# Fitting a nanobody to ferrous iron transport protein A

How does a binder grip a surface where greasy side chains sit among charged and polar ones? It has to cover leucines and isoleucine while leaving the neighbouring acids and amides with partners or access to water. That is the problem posed by this site on ferrous iron transport protein A from Saprospirales.

The target sequence, possibly one domain of the protein: MRLNNYSMHLLQLKKNESARIVDYLDKELASRLLTLGLLPETKLTYIRKAPFGGAHYIKFNGHAIALRENEALSIIIEKI

The starting nanobody: QVQLQESGGGLVQAGGSLRLSCAASGRISSFNFMGWYRQAPGKERELVATITRDGDTVYADSVRGRFTIARDNAKNTVYLQMNSLNPEDTAVYYCNAYRPRTRRDPSQSYWGQGTQVTVSS

A model of the two together, with the target as the first chain:
Amino acid sequence: MRLNNYSMHLLQLKKNESARIVDYLDKELASRLLTLGLLPETKLTYIRKAPFGGAHYIKFNGHAIALRENEALSIIIEKI
Amino acid sequence: QVQLQESGGGLVQAGGSLRLSCAASGRISSFNFMGWYRQAPGKERELVATITRDGDTVYADSVRGRFTIARDNAKNTVYLQMNSLNPEDTAVYYCNAYRPRTRRDPSQSYWGQGTQVTVSS
């Protein structure tokens, strides 16, 4: 199985694009996301970057979730 | 196994520049993601910059426009050019590489030992 052609950073997604989580570059930086259930194979949709900070908003299970910059930078995805 | 070795850290005055290097023992063309993290004493480790095998880059907001990540597959090395340094950039800088899963092997993440960057005012 070949995954590296489709693996990309979350932050390469455009607004309203959906993706599946592949893994995390640093699980310690992503620990809260793992606790929230944002595990490998979870689907998400990118909403937008906050205008004044490093936060990024995604949609997961029908809810908007704010990601801290460190968390967002650690997420590796495949576009759907 | 893959080993990563950082170099190029040191003491520099604010406004100055440094170029960090990360030499890998394995071919870096097999790593989909390579990047730099930093950690200051008492702070959370933060991701600074990443570069994909295809050359796409992502930067933390705090370094955008000042730092440039590049990879040289022929020299098996990733670089971080750091310009317009300020005291808030003081940290130990770590190189990281991510190897994607294959049919035979799980995905793997590799870390260097770190190199100290100190920016004096």

Numbering runs sequentially along each chain, not by an antibody scheme. All structures and outcomes here come from computational prediction, with no assay behind them. Each mutant is made from, and compared with, the best design so far: the incumbent.

## Ser109 to Val

Q: Is the binder predicted to bind better or worse after Ser109 to Val?

A: Worse. Ser109, in the CDR3 loop, makes no lasting target contact. Valine reaches the target's Leu25, but the binder's framework loses contacts with target Leu29, Glu69 and Asn70. The added bulk may shift how the nanobody sits.

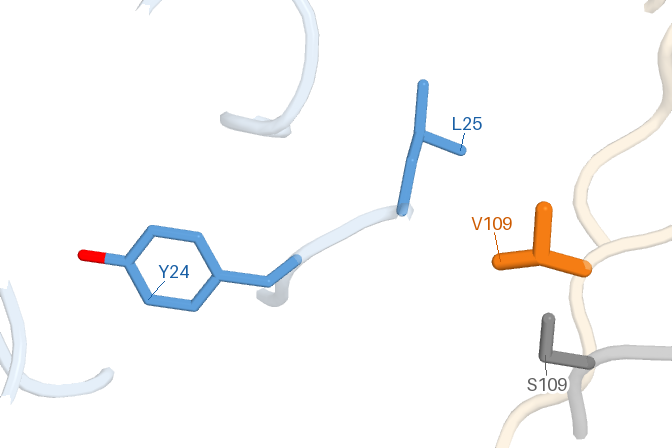
Ser109 to Val near target Tyr24 and Leu25, with the old side chain gray, the new one orange and target residues blue. Dashes in these pictures mark polar contacts in a single prediction; only those that persist from model to model count as bonds in the text.

## Ser109 to Leu

Q: Is predicted binding enhanced by Ser109 to Leu?

A: No, greatly diminished. Where serine sat clear of the target, leucine leaves the complex without a reliable pose to inspect. Together with valine, this suggests little room for hydrophobic bulk here.

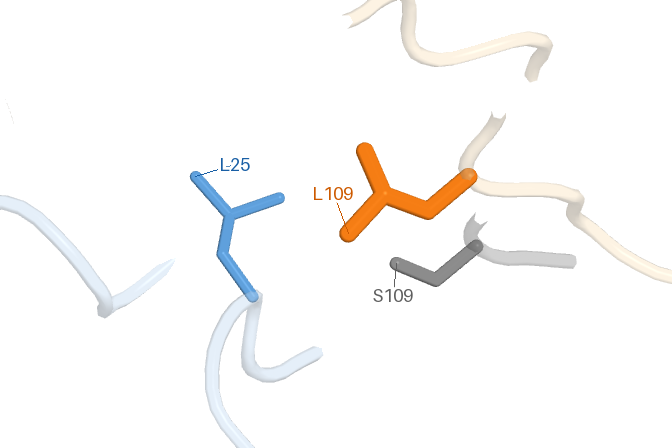
Ser109 to Leu beside target Leu25.

## Phe33 to Asn

Q: Is modelled binding worse or better with Phe33 to Asn?

A: Worse. Phe33, in CDR1, lies against the target's Ser7, Met8, His9 and Ile76. Asparagine only grazes Ile76, and a small polar amide probably cannot replace the ring's broad surface. The binder's Asn32 gains a hydrogen bond, but two framework contacts go.

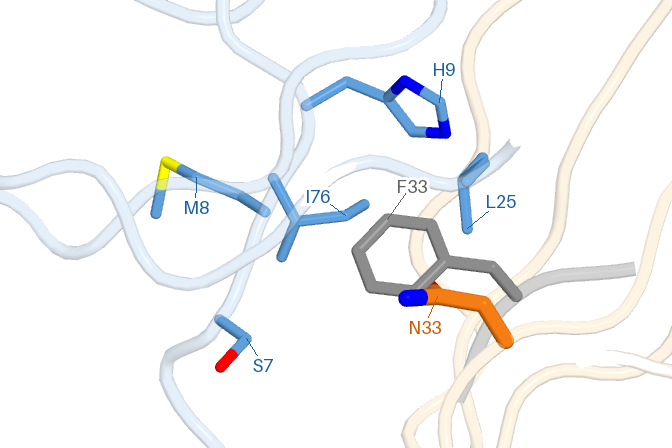
Phe33 to Asn among target Ser7, Met8, His9, Leu25 and Ile76.

## Phe33 to Ala

Q: Should we expect better or worse binding after Phe33 to Ala?

A: Much worse. With the ring cut back to a methyl group, no dependable pose emerges. The ring's packing around target Met8 and Ile76 seems to anchor the complex.

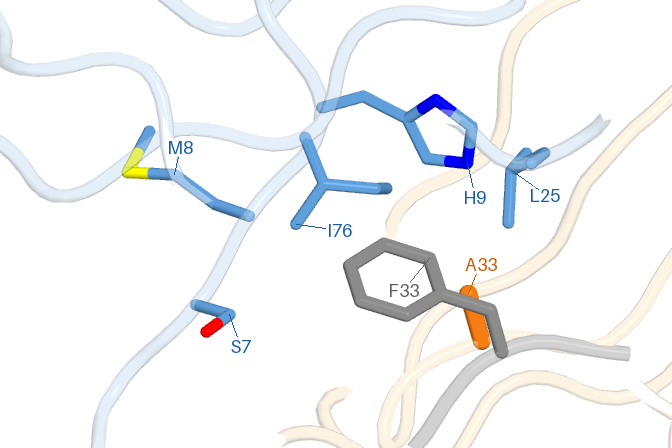
Phe33 to Ala with target Ser7, Met8, His9, Leu25 and Ile76.

## Phe33 to Leu

Q: Does Phe33 to Leu enhance predicted binding?

A: No, it diminishes it. Leucine keeps the target's His9 and Ile76 but gives up Ser7 and Met8, although the binder's Asn32 now touches Ser7. Being greasy is apparently not enough: all three replacements point to a need for the ring's size and shape.

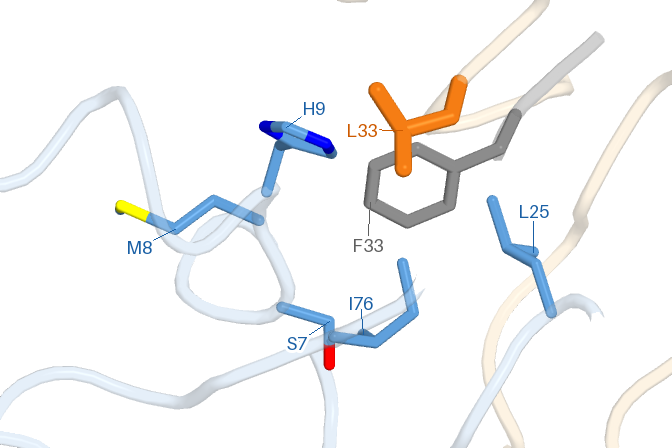
Phe33 to Leu against target Ser7, Met8, His9, Leu25 and Ile76.

## Val58 to Ala

Q: Is computed binding worse or better with Val58 to Ala?

A: Worse. Val58, in CDR2, rests on the target's His9 and Leu11. Alanine merely brushes His9 and Leu73, and framework contacts with target Leu29 and Asn70 disappear. Valine's two methyl groups probably fill space that alanine leaves open. The starting design remains the incumbent.

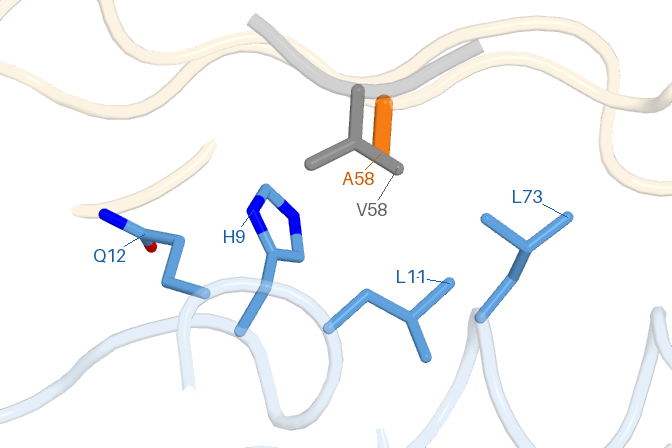
Val58 to Ala near target His9, Leu11, Gln12 and Leu73.

## Thr52 to Ser and Pro100 to Val

Q: Would the binder be expected to bind better or worse after Thr52 to Ser and Pro100 to Val?

A: Much better. In CDR2, Thr52 only skims the target's His9 and Gln12, and serine makes no lasting contact. In CDR3, valine settles against target Asn4 and Ser7, where proline had no regular partner. The binder's Asn32 and Tyr98 also gain hydrogen bonds to the target backbone at Asn4 and Tyr24, respectively, while Phe33 lets go of Ser7.

Removing proline's ring may let the loop fit more closely, but the two edits arrive together, so neither can take the credit. Both carry forward in the new incumbent.

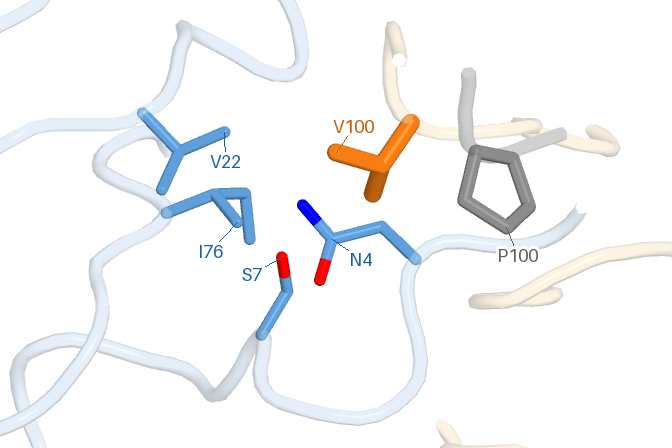
Pro100 to Val with target Asn4, Ser7, Val22 and Ile76.

## Arg99 to Lys and Ser107 to Leu

Q: Is predicted binding enhanced by Arg99 to Lys with Ser107 to Leu?

A: No, sharply diminished. Both sit in CDR3. Lysine keeps arginine's charge but loses its packing on the target's Leu3. Leucine replaces serine's hydrogen bond to target Asp23 with nonpolar contact, generally a poor trade for a carboxylate. The binder's Val100 also loses its packing. Either edit could be responsible.

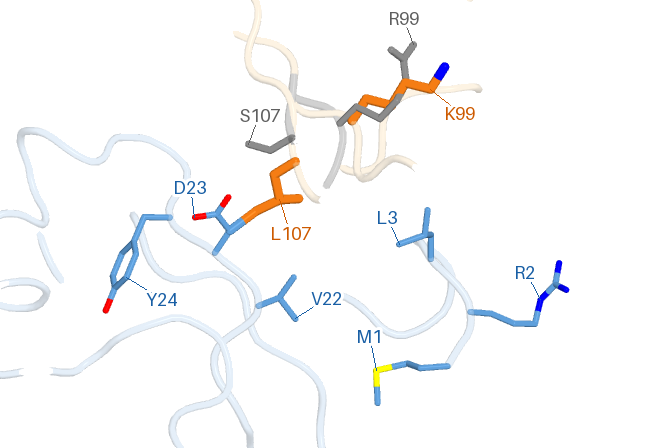
Arg99 to Lys and Ser107 to Leu near target Met1, Arg2, Leu3, Val22, Asp23 and Tyr24.

## Val100 to Gln

Q: Is modelled binding worse or better with Val100 to Gln?

A: Far worse. Glutamine still touches the target's Asn4 and turns valine's packing on Ser7 into a hydrogen bond. However, the binder's Tyr98 loses its hold on target Tyr24, shifting toward Asp23 and Ile76, and binder Glu44 loses its hydrogen bond to Asn70. Compact, branched valine may position the loop better than a long polar chain does.

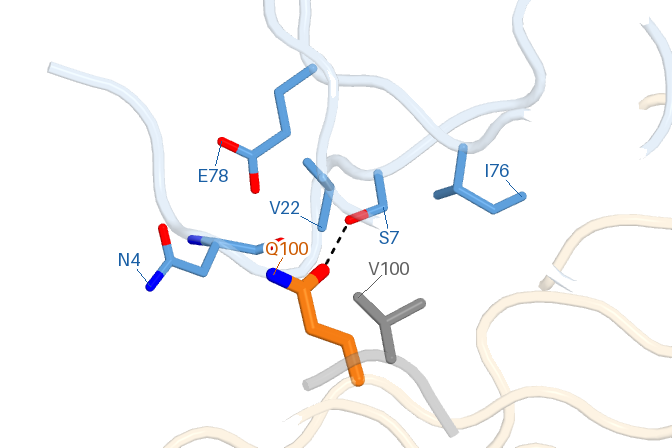
Val100 to Gln among target Asn4, Ser7, Val22, Ile76 and Glu78.

## Arg53 to Glu and Arg99 to Thr

Q: Is the binder predicted to bind better or worse after Arg53 to Glu and Arg99 to Thr?

A: Much worse. Both arginines lie against the target's Leu3, and Arg53, in CDR2, also hydrogen bonds to target Asn5. Neither replacement holds a contact. Shorter side chains may be unable to reach the target's N-terminal loop, though the blame cannot be divided between them.

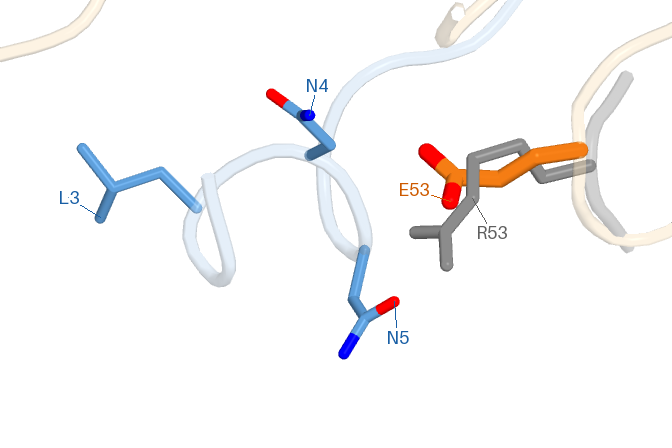
Arg53 to Glu beside target Leu3, Asn4 and Asn5.

## Asn32 to Ile and Tyr59 to Arg

Q: Do Asn32 to Ile and Tyr59 to Arg enhance computed binding?

A: No, they greatly diminish it. In CDR1, isoleucine's side chain cannot make asparagine's hydrogen bond to the target's Asn4 backbone. In CDR2, Arg59 just skims target Glu69 and Leu73, as tyrosine did. Binder Tyr98 again loses target Tyr24. The missing Asn32 bond is a plausible cause, but this pair does not isolate it.

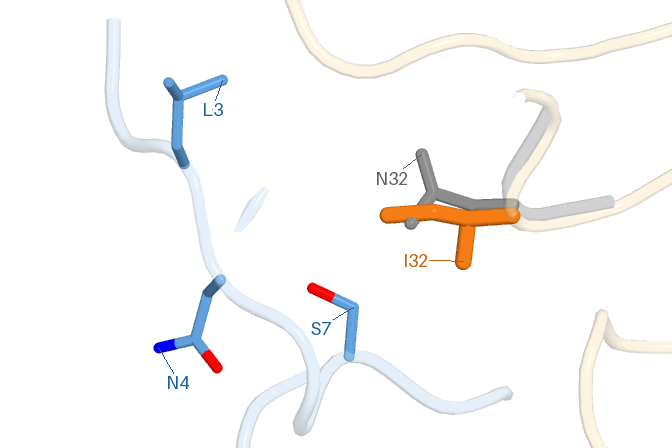
Asn32 to Ile near target Leu3, Asn4 and Ser7.

## Tyr98 to His

Q: Is predicted binding worse or better with Tyr98 to His?

A: Better. This CDR3 histidine keeps tyrosine's hydrogen bond to the target's Asp23 and its packing on Leu25, while giving up Tyr24. Nearby, binder Val100 gains packing on Asp23, and Arg101 packs against target Val22 and makes a backbone hydrogen bond to Asp23. Binder Thr102 and Ser107 lose their contacts with Leu3 and Asp23, respectively.

The smaller ring may let CDR3 settle along the target's strand. His98 joins Ser52 and Val100 in the new incumbent.

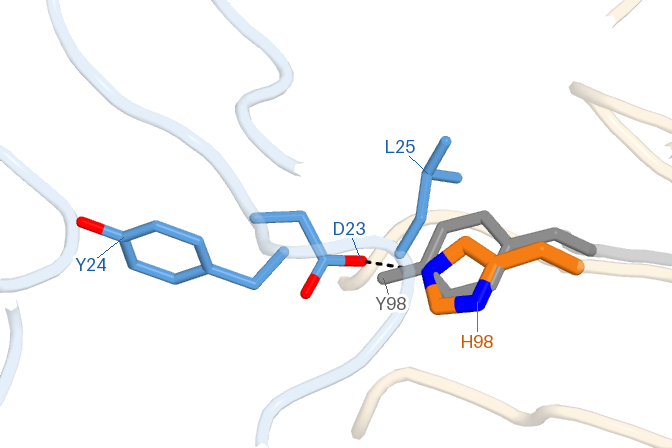
Tyr98 to His against target Asp23, Tyr24 and Leu25.

## Arg103 to Gly

Q: Should we expect better or worse binding after Arg103 to Gly?

A: Neither; it should be similar. Arg103, in CDR3, sits close to the target's Arg2, another positive charge. Glycine removes that pairing and makes no lasting contact, so any repulsion seems to cost little.

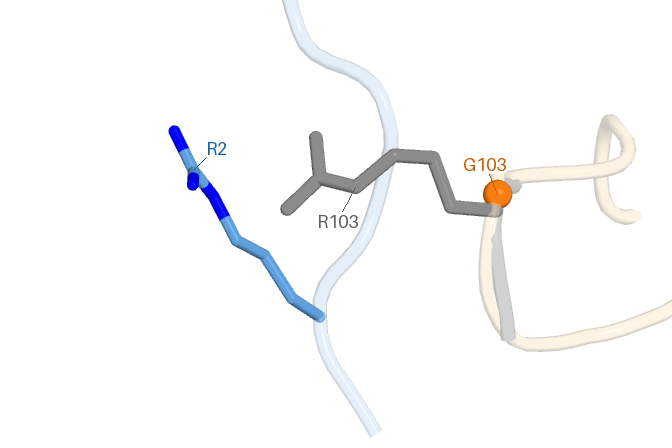
Arg103 to Gly near target Arg2.

## Ser30 to Trp and Arg103 to Pro

Q: Is modelled binding enhanced by Ser30 to Trp with Arg103 to Pro?

A: No, essentially unaltered. Ser30, in CDR1, only brushes the target's Leu3, and tryptophan finds no stable partner. Proline removes the charge near target Arg2 and adds no contact. Binder Val100 slips off Ser7 with little apparent cost. Both edited positions probably face mostly solvent.

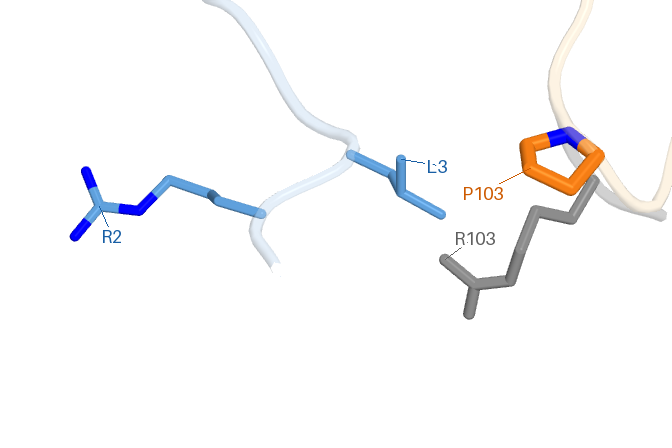
Arg103 to Pro near target Arg2 and Leu3.

## Gln108 to Met

Q: Is computed binding worse or better with Gln108 to Met?

A: Neither; about the same. Gln108, in CDR3, grazes the target's Met1, and methionine makes no persistent contact. With nothing to bury, a greasier side chain presumably has little to offer.

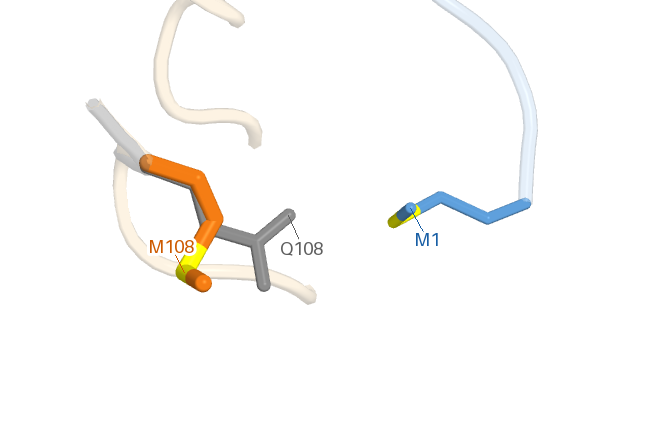
Gln108 to Met beside target Met1.

## Arg103 to Phe

Q: Is the binder predicted to bind better or worse after Arg103 to Phe?

A: Neither; it should be much the same. An aromatic ring could in principle stack against the target's Arg2, but phenylalanine, like glycine and proline, removes the like-charge pairing without finding a partner. The incumbent stands.

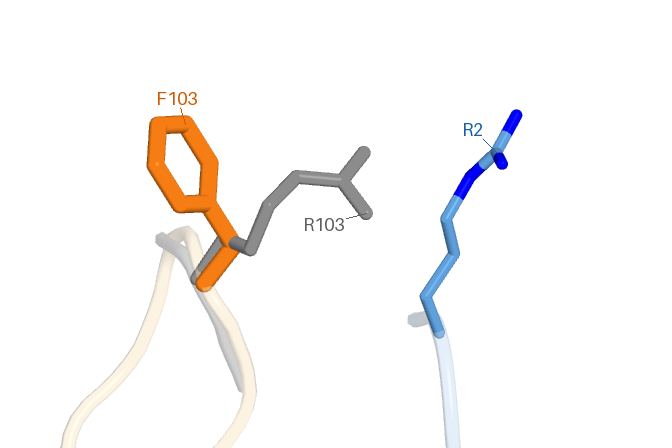
Arg103 to Phe near target Arg2.

## What this target wants

The best design carries Thr52 to Ser, Tyr98 to His and Pro100 to Val. Its modelled interface is confident, and it is predicted to bind far better than the start.

The final sequence: QVQLQESGGGLVQAGGSLRLSCAASGRISSFNFMGWYRQAPGKERELVATISRDGDTVYADSVRGRFTIARDNAKNTVYLQMNSLNPEDTAVYYCNAHRVRTRRDPSQSYWGQGTQVTVSS

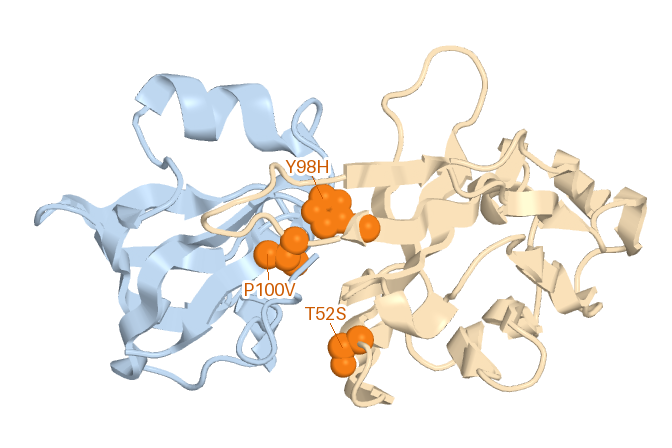
The final complex, with the target pale blue, the binder pale orange and side chains that differ from the start as orange spheres.

The predictions favor a large aromatic ring at binder position 33, finally seated on target Met8, Leu25 and Ile76, and valine over alanine at 58, against His9 and Leu11. In CDR3, they favor a small polar ring at 98, serving Asp23 and Leu25, and compact valine over glutamine at 100.

Keeping binder Asn32, Arg53 and Arg99 against the target's N-terminal loop looks prudent, as does keeping Ser107, although these change only in paired edits. The framework supplies further contacts that no edit tests directly: Glu44, Arg45 and Asp61 form salt bridges with target Arg68, Asp26 and Glu28, and Lys49, respectively, while Leu47 covers Leu25 and Leu73.

Binder positions 30, 103 and 108 appear tolerant but offer no predicted gain. The predictions argue against shrinking 33 or 58, putting hydrophobic bulk at 109, or accepting a new local contact that loosens the rest of the interface.